Engineer: The target is a blue light sensor protein from Ottowia, possibly one domain of it: MLIDYFLYTSCLPDDADASSVPAIVKQARALNASAGITGVLAFDGECFVQYVEGPPDAVQKLAAALARDTRHTRFKLHTQGSIELAERRFSAWQMGYADMDVAGEDLVIPTLAGLDGDAALDYFLNHAPALDFA

The starting binder is a nanobody: QVQLQESGGGLVQPGGSLRLSCTASESILSLWYMGWYRQISGKERELVARIRLVDDKTDYSDSVKGRFTITRDNTKNTVYLQMNSLKRGDTAVYYCNAVRVRDGKKTDIWGQGTQVTVSS

Predicted starting complex, target first:
């Protein structure tokens, strides 16, 4: 199937705390399920990383909405593209927490933020299984 | 700098109960984890219980599961450890810990410790 995908990092605004995160996740879960978007949003206590995949039009609309969203800052797109896949990389849209208690296996958002292109995507896909999914 | 103040330690008989409190000097909503570690004499400091403040996920060491319960009160910036069915092996200094994530770094913040002694 032909899908679009993107991977970005961002952070909570300096004057915000994490209490807004559950409401963001609840809204995102509902909207992404209806749009056929799968992937992972991860949060480490300060910053986010998200991989999304899905129908090209839905993914493009979501990317535009995220770039305008004021609930996060320091938005950086690390990679995007279109690809033919036999099956989705993720079966649903999920929220995960980066606990960083497992050496070498944890997803470290600052490390990913320093990568671009295929290196950023490979890092994400290799470390996403260690997230504490909600 | 966030400061942590523990209270509630003391002397108790085996089978007894204590409740520890840890109050932060600022909102706990800005913290990633709060919890309790303990140092048994002659041993390394070890995790007892912690709570992830974004979603209330809790972790307990195997030695305290079913006996200890961690809870929080955001309005008091306080985390509690209810310790039931205490055993002599629970005798230790209990330290409050908080984890802050900022500027891409995790920082541990420690209280001064409170003594818990379980003795007949």
């Amino acid at each position: 199937m032909l899908i679009d995908y993107f991977l970005y990092t961002s952070c909570l605004p300096d004057d915000a705390d994490a209490s807004s995160v559950p409401a963001i996740v609840k809204q995102a879960r509902a909207l992404n399920a209806s749009a056929g978007i799968t992937g992972v949003l991860a949060f480490d206590g300060e910053c986010f990383v998200q991989y999304v995949e899905g129908p090209p039009d839905a993914v493009q609309k979501l990317a535009a909405a995220l770039a305008r969203d004021t609930r996060h800052t320091r938005f950086k797109l690390h990679t995007q593209g279109s690809i033919e896949l036999a099956e989705r990389r993720f079966s649903a849209w999920q929220m995960g927490y980066a606990d960083m208690d497992v050496a070498g296996e944890d997803l470290v958002i600052p490390t990913l933020a320093g990568l671009d292109g295929d290196a950023a995507l490979d890092y994400f896909l290799n470390h996403a299984p260690a997230l504490d999914f909600a | 700098q966030v400061q942590l103040q523990e209270s509630g330690g003391g002397l108790v008989q085996p089978g007894g109960s204590l409740r520890l409190s840890c109050t932060a000097s600022e909102s706990i909503l800005s913290l990633w984890y709060m919890g309790w570690y303990r140092q048994i004499s002659g041993k390394e400091r070890e995790l007892v219980a912690r709570i992830r403040l974004v979603d209330d996920k809790t972790d307990y060491s195997d030695s305290v599961k079913g006996r200890f319960t961690i809870t929080r009160d955001n309005t008091k910036n306080t985390v509690y450890l209810q310790m039931n069915s205490l055993k002599r092996g629970d005798t230790a200094v209990y330290y409050c810990n908080a984890v802050r994530v900022r500027d891409g770094k995790k920082t541990d913040i420690w209280g001064q410790g409170t003594q818990v002694t379980v003795s007949s």

Where do they meet?

Analyst: The nanobody's three CDR loops cover the target's Asp17 to Pro22 stretch, a patch around Phe43 to Glu46 and Tyr97, and Asp132. The site mixes hydrophobic side chains with many acidic ones. Numbering is sequential along each chain, not an antibody scheme. Every structure, gain, loss and neutral effect here is computed rather than measured. Each round makes substitutions in the template, the best nanobody so far.

Engineer: The first round combines Arg52→Tyr, Val54→Thr and Val101→Asp. Arg52 pairs with target Asp132, Val54 lies against target Ala18, Val21, Pro22 and Tyr97, and Val101 meets target Asp44 and Gly45. Is that favourable for binding?

Analyst: Strongly unfavourable, by prediction, so the template stays. No reliable pose emerges. An aspartate beside target Asp44 could be repelled, but none of the three can be singled out.

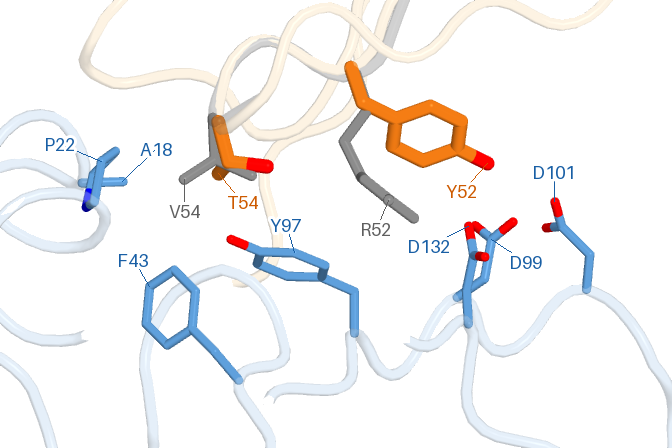
Val54→Thr and Arg52→Tyr overlaid on the earlier pose near target Pro22, Tyr97 and Asp132, with old side chains gray, new ones orange and target residues blue. The close-ups each come from a single predicted structure, whose polar contacts are dashed; the discussion ignores those that don't recur across predictions.

Engineer: Lys57 forms a salt bridge with target Asp132. Is Lys57→Tyr likely to reinforce the interaction?

Analyst: No, it is predicted to undermine it severely, and is dropped. The complex cannot be placed with confidence, so the cause is uncertain; a bulky ring may fit poorly here.

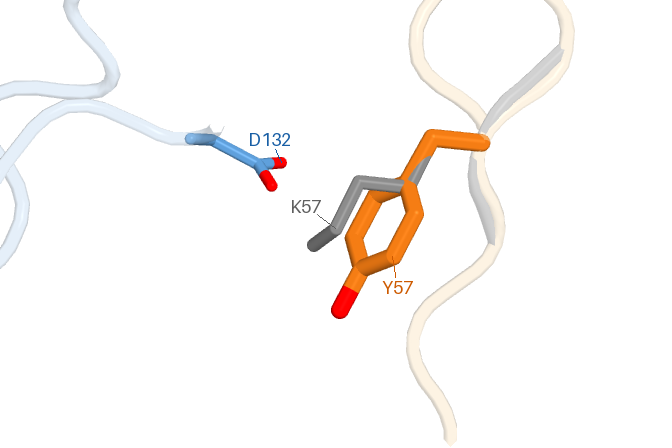
Lys57→Tyr overlaid on the earlier pose beside target Asp132.

Engineer: Leu29, in CDR1, rests on target Asp17 and Ser19. Is the Leu29→Met variant stronger or weaker?

Analyst: Stronger in the model, and it becomes the template. Met29 also reaches target Ala18, and their backbones hydrogen-bond. Binder Ser27 gains a hydrogen bond to target Asp17, and binder Arg102 one to the backbone of target Asp14. The flexible, unbranched side chain probably lets the loops settle together.

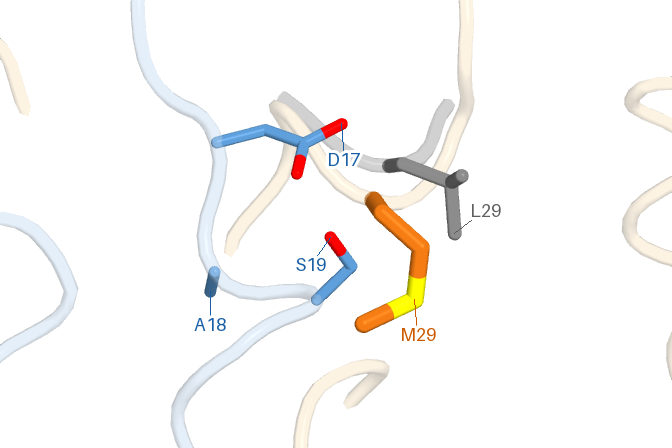
Leu29→Met with target Asp17, Ala18 and Ser19.

Engineer: Ser27 has that bond to target Asp17, while Trp32 covers target Phe43, Asp44, Gly45 and Tyr97. Are Ser27→Tyr and Trp32→Phe favourable together?

Analyst: Favourable, as computed, and both carry forward. Tyr27 trades the hydrogen bond for packing against target Asp17, and Phe32 keeps all four of tryptophan's partners. The smaller ring may fit more easily, or the tyrosine may add useful surface; their effects cannot be separated.

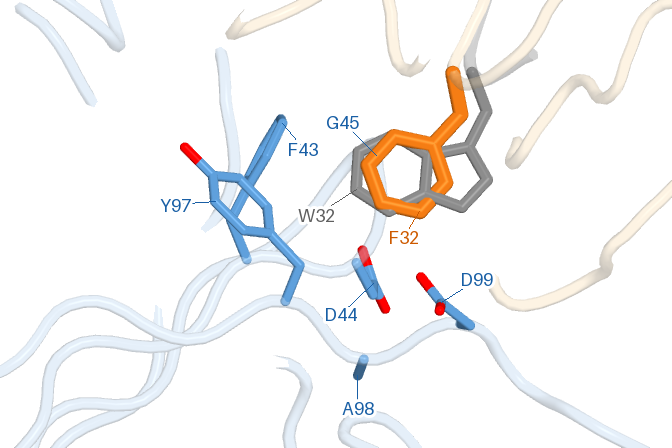
Trp32→Phe among target Phe43, Asp44, Gly45 and Tyr97.

Engineer: Next come Met29→Arg, Ser30→His and Phe32→Arg. Met29 holds target Asp17 and Ala18, Ser30 grazes that aspartate, and Phe32 covers the target's Phe43 patch. Do they reinforce the interaction?

Analyst: No, the prediction is far poorer, and all are discarded. There is no dependable pose to explain it. Arginine might seem suited to an acidic target, but two hydrophobic side chains are lost here, and burying charge can be costly.

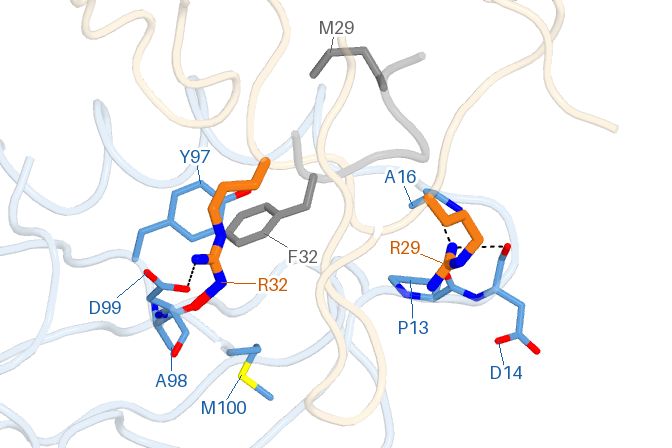
Phe32→Arg and Met29→Arg with target Asp14, Ala16, Tyr97 and Asp99.

Engineer: Gly104, in CDR3, makes a backbone hydrogen bond to target Glu46. Is Gly104→Ser stronger or weaker?

Analyst: Neither; it is predicted about on par, so the template keeps glycine. Serine preserves the bond and touches target Pro110, a contact that apparently adds little.

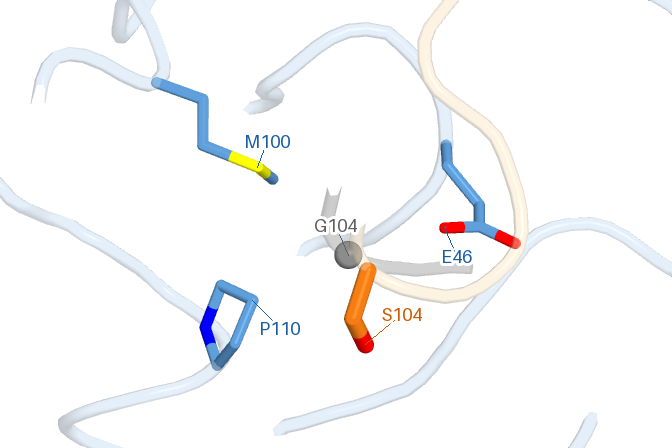
Gly104→Ser near target Glu46, Met100 and Pro110.

Engineer: Arg102 hydrogen-bonds to the backbone of target Asp14. Is Arg102→Asn favourable?

Analyst: Unfavourable in the model, so arginine stays. Asparagine loses that bond and only brushes target Glu46. Binder Arg50 gains a salt bridge to target Asp101, but binder Phe32, Val54 and Val101 each lose a contact. Arginine's reach and positive charge probably suit these acidic surroundings.

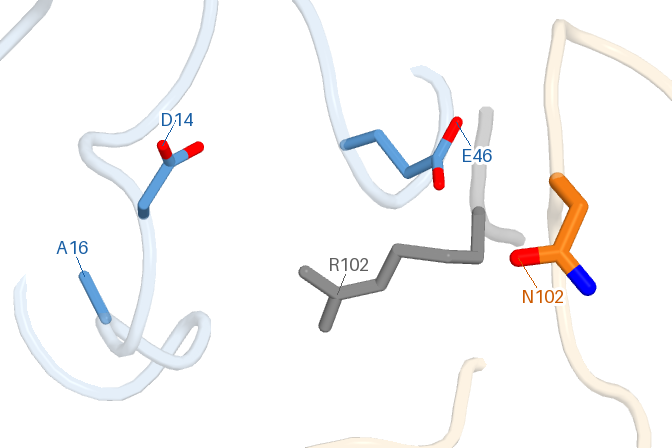
Arg102→Asn with target Asp14, Ala16 and Glu46.

Engineer: Val54, in CDR2, sits among target Ala18, Val21, Pro22 and Tyr97. Is Val54→Pro likely to reinforce the interaction?

Analyst: No, a large loss is expected, and valine remains. Proline keeps three partners but misses target Val21, and new CDR1 contacts do not compensate. This hydrophobic spot seems to need valine's shape, and proline may also distort the loop.

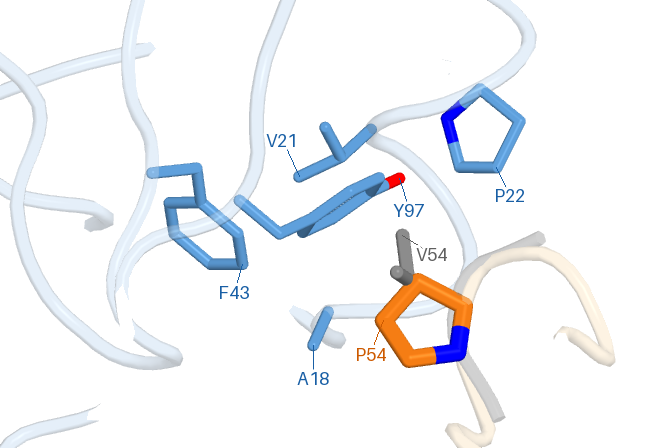
Val54→Pro among target Ala18, Val21, Pro22 and Tyr97.

Engineer: Now take Leu31→Phe, Asp103→Asn and Gly104→Ser. Leu31 has no lasting target contact. Asp103 and Gly104 both make backbone hydrogen bonds to target Glu46, with the two acids close together. Stronger or weaker?

Analyst: Predicted stronger, and all three enter the template. Both bonds survive, Ser104 touches target Pro110, and Phe31 still has no steady partner. Binder Val54 lets go of target Ala18 and Pro22. Asparagine plausibly relieves repulsion from target Glu46. Serine alone looked neutral, but an indirect effect of Phe31, or of the combination, remains possible.

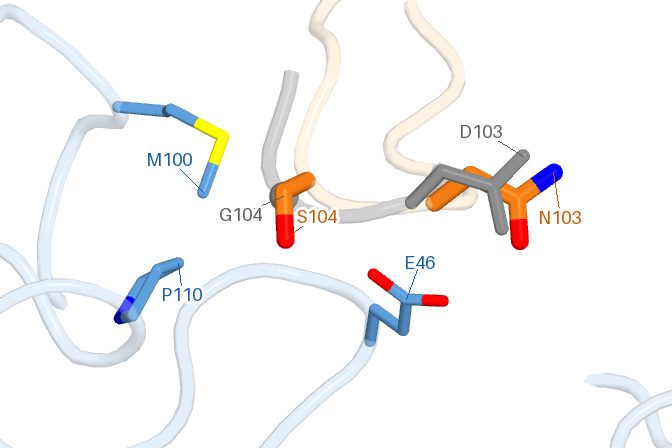
Gly104→Ser and Asp103→Asn beside target Glu46, Met100 and Pro110.

Engineer: Arg52 lies against target Tyr97 and forms a salt bridge with target Asp132. Is Arg52→Tyr favourable by itself?

Analyst: Unfavourable, by prediction, and it is not kept. Tyrosine touches both partners and hydrogen-bonds to the aspartate, which also pairs with binder Arg50. However, binder Tyr27 and Met29 lose their packing on target Asp17, and binder Val54 leaves target Tyr97. Arginine may hold the whole nanobody in a better position.

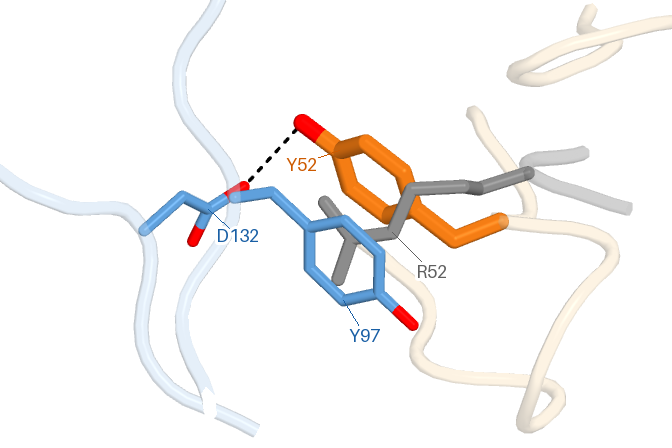
Arg52→Tyr with target Tyr97 and Asp132.

Engineer: Tyr27 leans on target Asp17, and Arg102 now only skims target Asp14 and Glu46. Do Tyr27→Gly and Arg102→Trp reinforce the interaction?

Analyst: No, they likely undermine it, so the template stands. Tryptophan lies against target Asp14, while glycine makes no stable contact. Losing the tyrosine ring, the positive charge or both could account for the predicted drop.

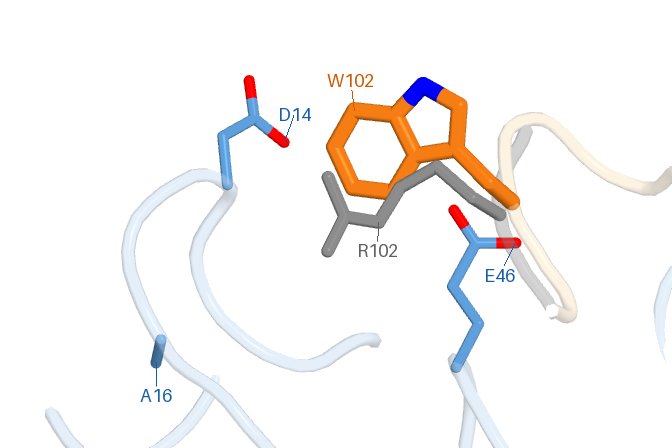
Arg102→Trp near target Asp14, Ala16 and Glu46.

Engineer: Met29 touches target Asp17 and Ser19, with its backbone bonded to target Ala18. Is Met29→Trp stronger or weaker?

Analyst: Weaker, as modelled, so methionine stays. Tryptophan keeps those interactions and adds packing on target Ala18 and Pro22, so the contacts do not explain the loss. Since methionine also outdoes leucine, flexibility may matter more than bulk.

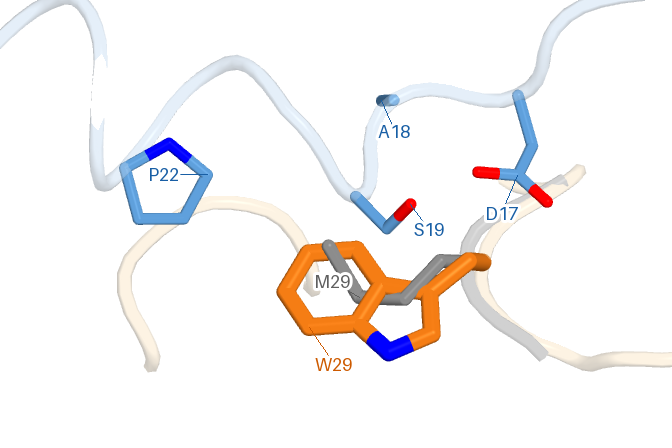
Met29→Trp with target Asp17, Ala18, Ser19 and Pro22.

Engineer: Lys57 still pairs with target Asp132. Is Lys57→Gly favourable or unfavourable?

Analyst: Neither; it looks neutral in the prediction, and the template retains lysine. Glycine has no steady target contact, so the salt bridge seems dispensable, perhaps because binder Arg52 also engages that aspartate. This suggests the earlier trouble with tyrosine comes from its ring rather than the missing charge.

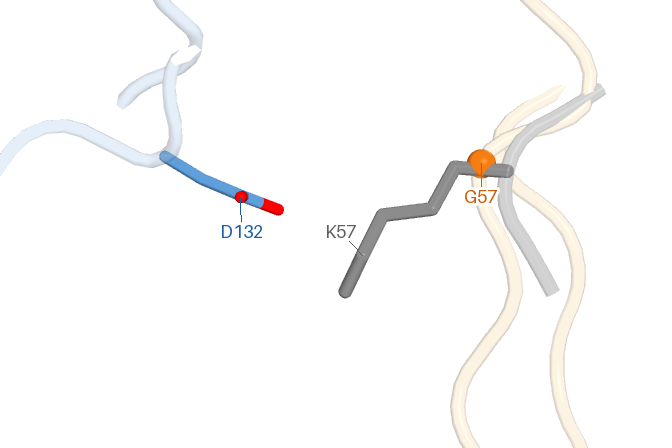
Lys57→Gly beside target Asp132.

Engineer: Val54 currently contacts target Val21 and Tyr97. Is Val54→Ile likely to reinforce the interaction?

Analyst: No, predicted binding falls sharply, and valine is retained. Isoleucine keeps both partners and adds target Pro22 and Phe43, which does not itself explain the fall. One extra carbon may crowd the site, consistent with the need for an exact fit that proline suggests.

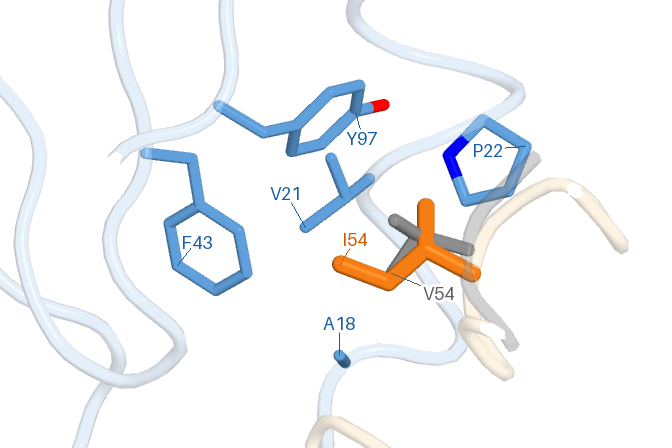
Val54→Ile among target Val21, Pro22, Phe43 and Tyr97.

Engineer: Consider Tyr27→Ile, Asp55→Ala and Val101→Leu. Tyr27 meets target Asp17, Asp55 meets target Tyr97, and Val101 fits against target Asp44, Gly45, Glu46 and Met100. Stronger or weaker?

Analyst: Much weaker by prediction, and none is adopted. No trustworthy pose results. Contacts in all three CDRs change at once, so the responsible substitution is unknown.

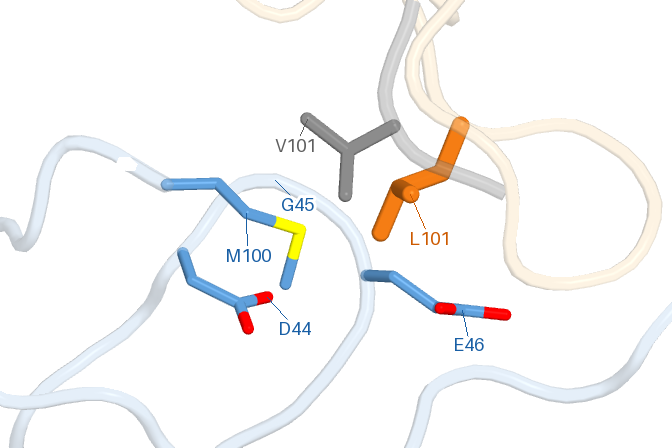
Val101→Leu overlaid on the earlier pose near target Asp44, Gly45, Glu46 and Met100.

Engineer: Ser104 bonds through its backbone to target Glu46 and touches target Pro110. Is Ser104→Asn favourable?

Analyst: It is computed to be about neutral, and serine stays. Asparagine keeps both interactions. A backbone bond needs no particular side chain, which may be why glycine, serine and asparagine behave alike.

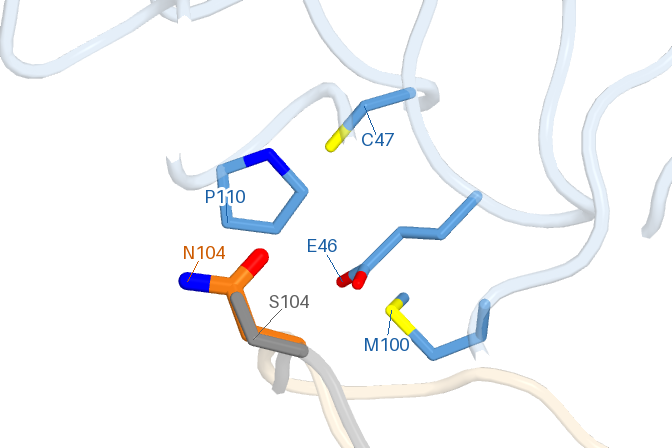
Ser104→Asn near target Glu46, Met100 and Pro110.

Engineer: Which design comes out best overall?

Analyst: The template from round nine, carrying Ser27→Tyr, Leu29→Met, Leu31→Phe, Trp32→Phe, Asp103→Asn and Gly104→Ser. It is predicted to bind far better than the start, with a confidently modelled interface.

Its sequence is: QVQLQESGGGLVQPGGSLRLSCTASEYIMSFFYMGWYRQISGKERELVARIRLVDDKTDYSDSVKGRFTITRDNTKNTVYLQMNSLKRGDTAVYYCNAVRVRNSKKTDIWGQGTQVTVSS

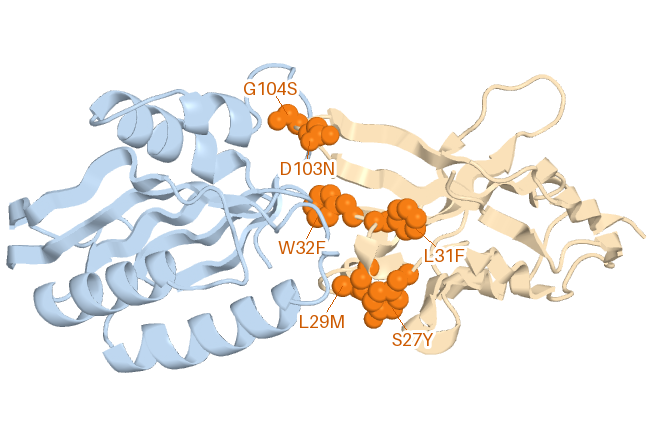
The whole final complex, with the target pale blue, the binder pale orange and side chains that differ from the start as orange spheres.

Engineer: What does this target want from a binder?

Analyst: In CDR1, the predictions favour flexible Met29 along the target's Asp17 to Ser19 loop and, as a pair, Tyr27 on target Asp17 with Phe32 over target Phe43 and Tyr97. In CDR2, they favour compact Val54 against target Val21 and Tyr97, with Arg52 bridging to target Asp132. In CDR3, they favour keeping Val101 and Arg102 and preserving the backbone bonds from positions 103 and 104 to target Glu46, probably with an uncharged residue at 103. Binder position 104 tolerates small residues, and 57 can lose its side chain.

They argue against proline or isoleucine at binder position 54, tryptophan at 29, tyrosine at 52 or 57, and asparagine at 102. Arginines in place of CDR1's hydrophobic residues also look risky, though they appear only in combination. In these models, a close fit seems to matter more than touching extra target residues.